An aspartate stands out on the target, an acyl-CoA dehydrogenase/oxidase N-terminal domain-containing protein from Bordetella. It places a negative charge beside a loop with accessible backbone, at the edge of a largely nonpolar helical surface. The designs compared here are variants of a 64-residue minibinder that lays two helices against this site.

Target sequence: MYSDAFEDLLKGRCEPAVVRAIEAGGDVQALWNAIVQSGFLDLMAPEQAGGAAADLADALPLFTALGAYAVPLPVDQAIALRTLLPASMEVPGGLPSFAPVLRTGPDGALRAPRVPYGMLAGPVLGELDGALCLLDARAAQRRDCGLHGEPTADLSWDAGVRQDAVRRLDDAGGAPGRLAAWGRRCMPRC

Starting binder sequence: HLTFSESAFGFYALVEEFRRVVGQLEAYKRANAGDPDVEKTPEYRRLQARIDELKRQIGEFGRQ

Co-folded model of the target and the binder:
Amino acid sequence: MYSDAFEDLLKGRCEPAVVRAIEAGGDVQALWNAIVQSGFLDLMAPEQAGGAAADLADALPLFTALGAYAVPLPVDQAIALRTLLPASMEVPGGLPSFAPVLRTGPDGALRAPRVPYGMLAGPVLGELDGALCLLDARAAQRRDCGLHGEPTADLSWDAGVRQDAVRRLDDAGGAPGRLAAWGRRCMPRC
Amino acid sequence: HLTFSESAFGFYALVEEFRRVVGQLEAYKRANAGDPDVEKTPEYRRLQARIDELKRQIGEFGRQ
């Protein structure tokens, strides 16, 4: 079973001491690379139909293991990003995250306050004027706003940032405020 | 087509909450590892009930 293999990975790579070290601000890269290299995130990605929600429902044992091992990484967001983005879209490297709020400042900069994993993030999914945007946090200015070593950040993209750092997505039929609603459900301390 | 739809974000929000609540239950169990009746406590029962409800809601999304 896929869930047995993934749980075996976590037993070997996500021991309580590893989780504590990452939560104290330690290096995430070895664990993240092991999860990515396992191919498990790709096995769950839709193949031909883009029917991600139905395929992901069969992954309940995976989500259970992520919770049971207290995996301190944005695995859910990585899976979601792969199902929400067109297969042809090039995605920046690094840990993914979602920005609950994204707004344009009076100076033309884009600002995303309190992005989970924002100090470490590469691809960030945001919502501006009802349209989804894929942002590259490696092109952002980052301000650490986490508590107790949490890698939460305020992100800012200058008005003149390189064109490929902020890419709008086609979003027919989407409801405005999706990411704000997600943030309220998934980030109760905010 | 669930890409960018409210249903897709709703599903992933349920998944993220499910992961969080499972983690809360595991932390509670570790903090109370010496209690042979930990499964009878109000907090354990509350967390387990939430997990069961989230499993049901996730299963309903998978059948849509």

Every structure, and every gain, loss or lack of change in binding, is a computational estimate rather than a measurement. Each trial makes one or more swaps in the reference, the best design so far, which is initially the starting binder.

Trial 1, V15H, is predicted to weaken binding greatly. In the reference, V15 on the binder's first helix rests against the ring of target F63. The histidine variant cannot be placed reliably on the target, so its contacts are unknown. A larger, more polar side chain probably fits poorly in a spot that suits a compact hydrocarbon.

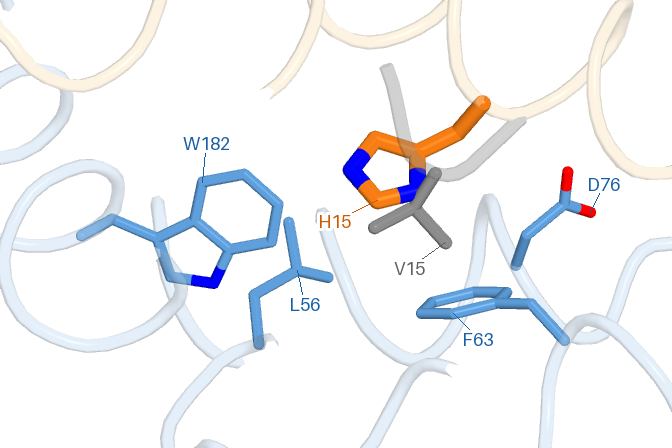
The V15H swap near target L56, F63, D76 and W182, with the old side chain in gray, the new one in orange and target residues in blue. Only one of the repeated predictions is pictured each time, with dashes for its possible hydrogen bonds; only those that persist from model to model count as bonds in the text.

In trial 2, E6L+R19L is predicted to diminish binding. Both positions lie on the first helix. Binder E6 only grazes target A175, whereas R19 forms a salt bridge with the target's aspartate, D76, donates hydrogen bonds to the backbone of V71 and L73, and lies along L66 and G67. The variant has no dependable modelled placement. Leucine cannot supply arginine's polar interactions, which makes R19L the likelier cause, though this pair does not separate the two swaps.

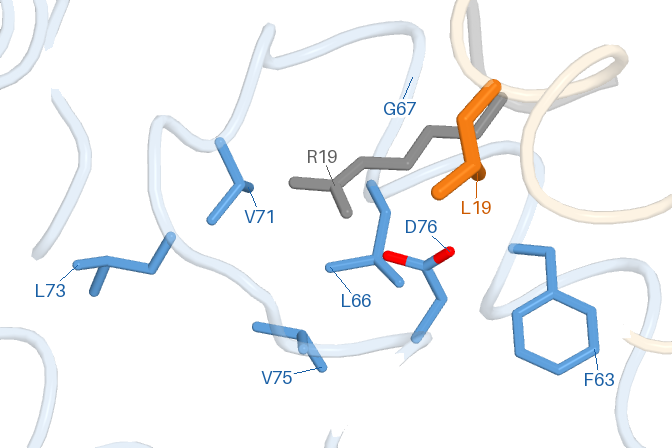
The R19L swap with target F63, L66, G67, V71, L73, V75 and D76.

Trial 3 makes the swap F18V, which is predicted to weaken binding. On the first helix, the ring of binder F18 spreads across target L60, F63 and T64. With valine, the binder's position becomes uncertain. Valine is short and branches right beside the backbone, so it may both fit this patch less well and support the helix less well.

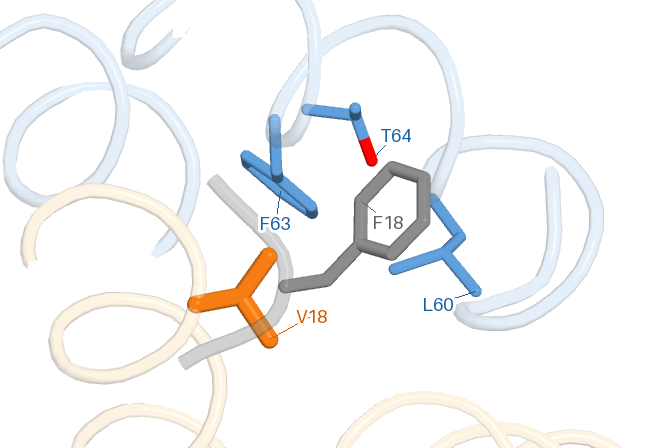
The F18V swap beside target L60, F63 and T64.

R19L alone, in trial 4, is predicted to diminish binding. The binder shifts, with L19 touching target F63, L66 and D76, and binder I58 reaching target L56. The salt bridge and the hydrogen bonds to the loop are gone, and the new nonpolar contacts apparently do not repay them. R19L is thus enough to produce a predicted loss without E6L.

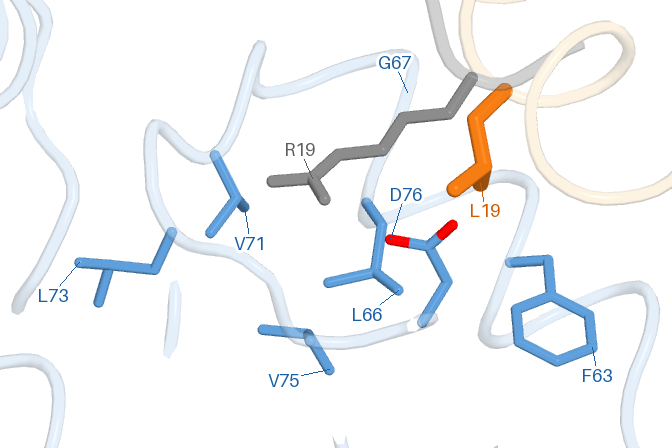
The R19L swap among target F63, L66, G67, V71, L73, V75 and D76.

Trial 5, E26L, is predicted to weaken binding sharply. Binder E26, farther along the first helix, contacts target A68, and no trustworthy arrangement emerges for the leucine variant. Leucine would seem a reasonable neighbour for alanine, so the contacts do not explain a loss this large.

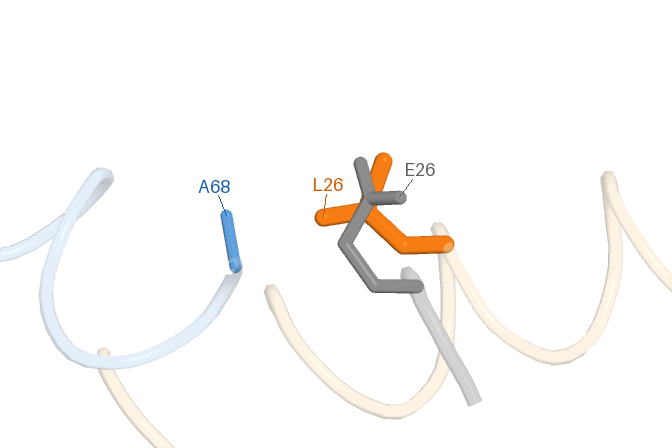
The E26L swap next to target A68.

In trial 6, R19Y is predicted to diminish binding greatly. The arginine's links to target D76, V71 and L73 give way to a complex too uncertain to interpret. Tyrosine can donate a hydrogen bond, but its rigid, neutral ring is probably a poor substitute for a flexible cation that reaches a carboxylate and the loop backbone together.

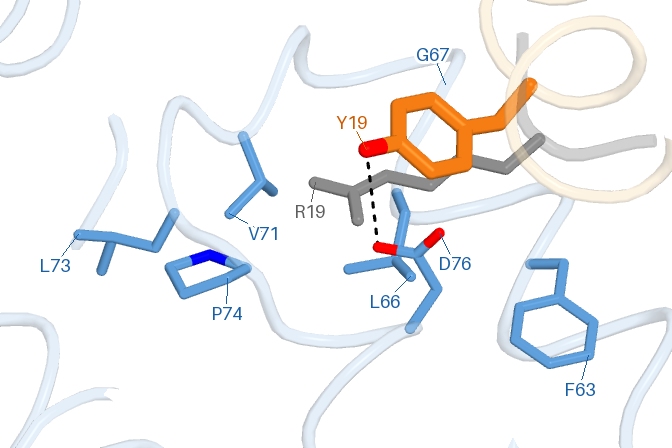
The R19Y swap with target F63, L66, G67, V71, L73, P74 and D76.

Trial 7 introduces F18I and is predicted to weaken binding. Isoleucine keeps the contacts with target L60 and T64 but loses F63, while binder A13 gains a contact with target W182. Like valine, isoleucine branches at its beta carbon, and their shared result suggests that shape matters here as well as nonpolar character.

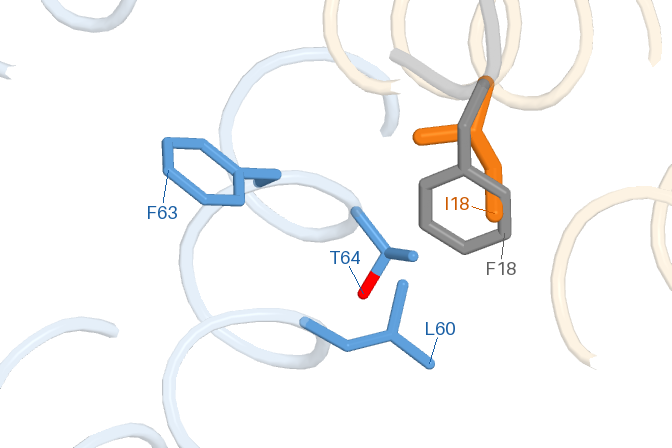
The F18I swap beside target L60, F63 and T64.

F18W, the swap in trial 8, is predicted to diminish binding. Where phenylalanine covers target L60, F63 and T64, tryptophan yields no well-defined complex. An aromatic side chain is evidently not sufficient, and the fused rings may be too bulky for this patch.

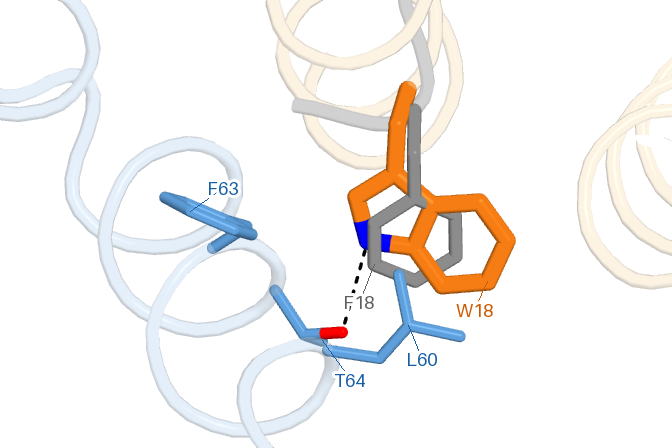
The F18W swap beside target L60, F63 and T64.

Trial 9, E6R+R19A, is predicted to weaken binding by a large margin. The variant's contacts cannot be established, but alanine has neither the length nor the charge to replace binder R19 at target D76 and the neighbouring loop. That fits the other swaps at position 19. The charge reversal at binder position 6, near target A175, may also contribute.

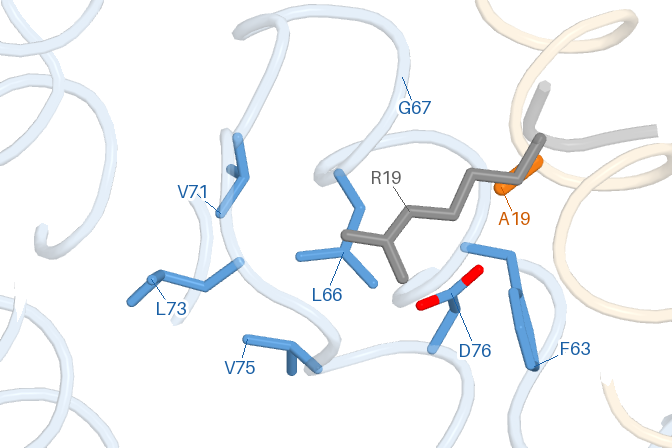
The R19A swap with target F63, L66, G67, V71, L73, V75 and D76.

In trial 10, F18L is predicted to leave binding about the same. Leucine only brushes target L60 and T64 and no longer engages F63, so contacts alone do not explain why it fares better than isoleucine. One reading fits all the swaps here: phenylalanine and leucine both branch farther from the backbone than valine or isoleucine, and both are smaller than tryptophan. The reference keeps F18.

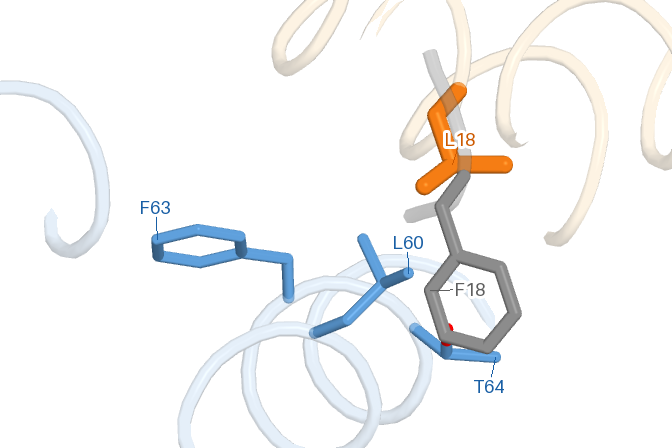
The F18L swap beside target L60, F63 and T64.

Trial 11, E16D+R30A, is predicted to have little effect on binding. On the first helix, binder E16 touches target D76 and C186. The shorter aspartate gives up these contacts yet stays close to D76, so the pairing of like charges persists. Binder R30 has only a glancing contact with target A68, and alanine has no lasting one. Neither swap is kept.

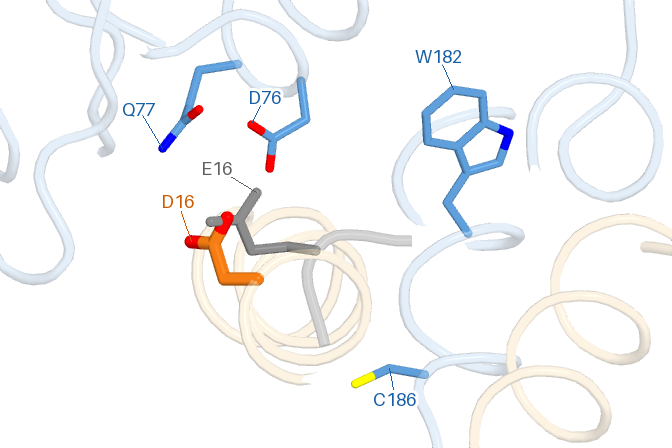
The E16D swap near target D76, Q77, W182 and C186.

With R45Q in trial 12, predicted binding is essentially unchanged. Position 45 lies on the binder's second helix, where neither side chain makes steady contact with the target. Binder K55 loses its contact with target L60 at no evident cost. The starting binder remains the reference.

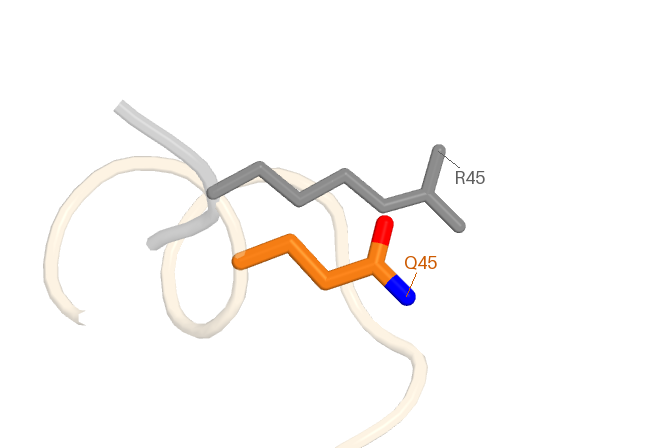
The R45Q swap, with no target residue close enough to be drawn.

Trial 13, F4K, is predicted to strengthen binding. Near the start of the first helix, binder F4 lies against target L84 and L132, whereas lysine hydrogen-bonds to the backbone of target T83. Elsewhere, binder I58 gains a contact with target L56, and binder R19 loses its hydrogen bond to target L73. A flexible donor may suit this end of the helix better than a rigid ring, even among nonpolar neighbours. The F4K variant becomes the reference.

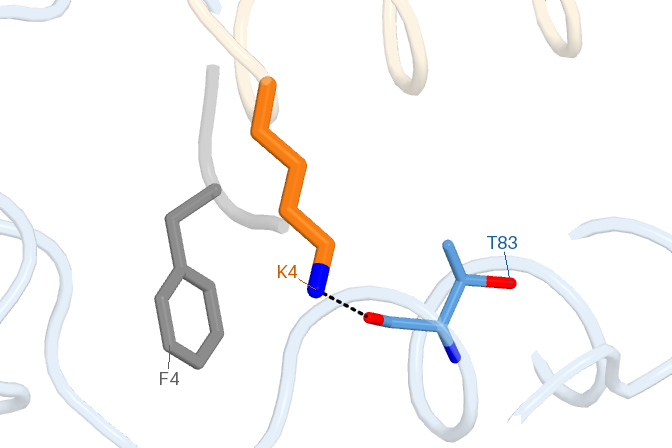
The F4K swap near target T83, with the old binder laid onto the new pose.

In trial 14, G59V is predicted to boost binding. On the second helix, binder G59 scarcely reaches target L56, while valine settles against target A57. The binder also shifts: its L2, S5 and S7 meet target A180, L132 and L179, respectively, as its F9 leaves target L125 and its R19 leaves target G67. Valine adds nonpolar surface and restricts a flexible backbone, so the benefit could be local or could come from the repositioning. G59V joins F4K in the reference.

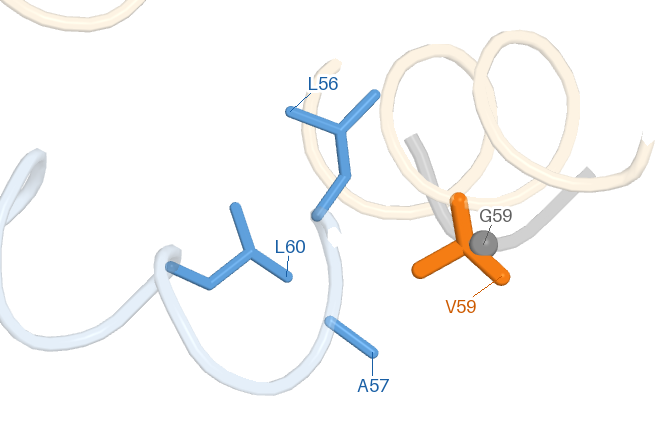
The G59V swap beside target L56, A57 and L60.

Trial 15, S7F+F61L, is predicted to strengthen binding greatly. In the reference, binder S7 on the first helix hydrogen-bonds to the backbone of target L179 and A180, and binder F61 on the second contacts target L56, L179 and W182. Afterward, F7 lies against target L56 and L84, while L61 retains only L56. Binder K4, F9 and F11 gain contacts with target L84, E127 and D76, respectively, while binder L2 and F9 lose target A180 and A99. The smaller residue at 61 may leave room for the new ring between the target's leucines, but neither swap is tested alone, so the credit belongs to the pair. Both are carried forward.

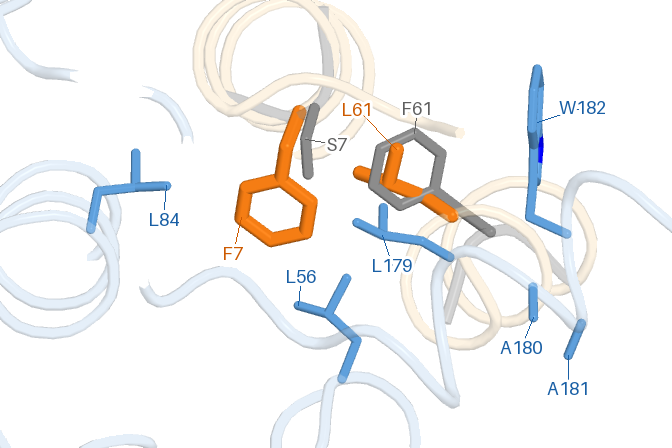
The S7F+F61L swaps with target L56, L84, L179, A180, A181 and W182.

The best design overall is F4K+S7F+G59V+F61L. It is predicted to bind far more strongly than the starting binder, and its interface is modelled with confidence.

Final binder sequence: HLTKSEFAFGFYALVEEFRRVVGQLEAYKRANAGDPDVEKTPEYRRLQARIDELKRQIVELGRQ

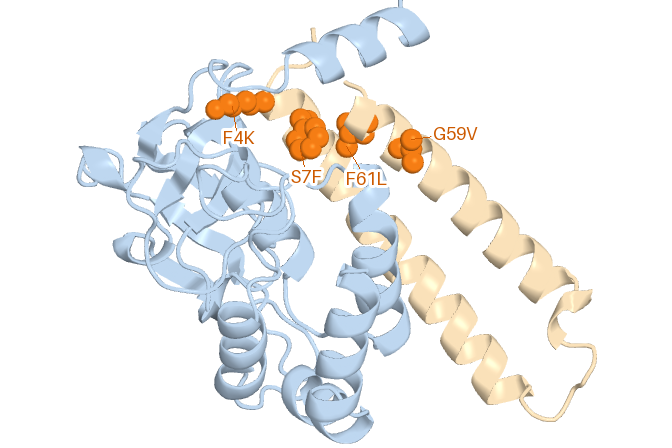
The whole final complex, with the target in pale blue, the binder in pale orange and the side chains that differ from the start as orange spheres.

Against this target, the predictions favor a charged anchor set within a well-fitted nonpolar face. The anchor is binder R19, which in the final model pairs with target D76 and hydrogen-bonds to the backbone of both V71 and L73. Nearby, they favor a compact valine at binder position 15, against target F63, and phenylalanine or leucine at 18, by target L60 and T64. Binder F9, F11, Y12, V22 and I58 also line the interface, although no trial varies them.

Around target L56, A57 and L84, the predictions favor binder F7 together with L61, valine over glycine at 59, and lysine over phenylalanine at 4. They disfavor histidine at 15, beta-branched residues or tryptophan at 18, leucine in place of E26, and trading R19 for an uncharged side chain.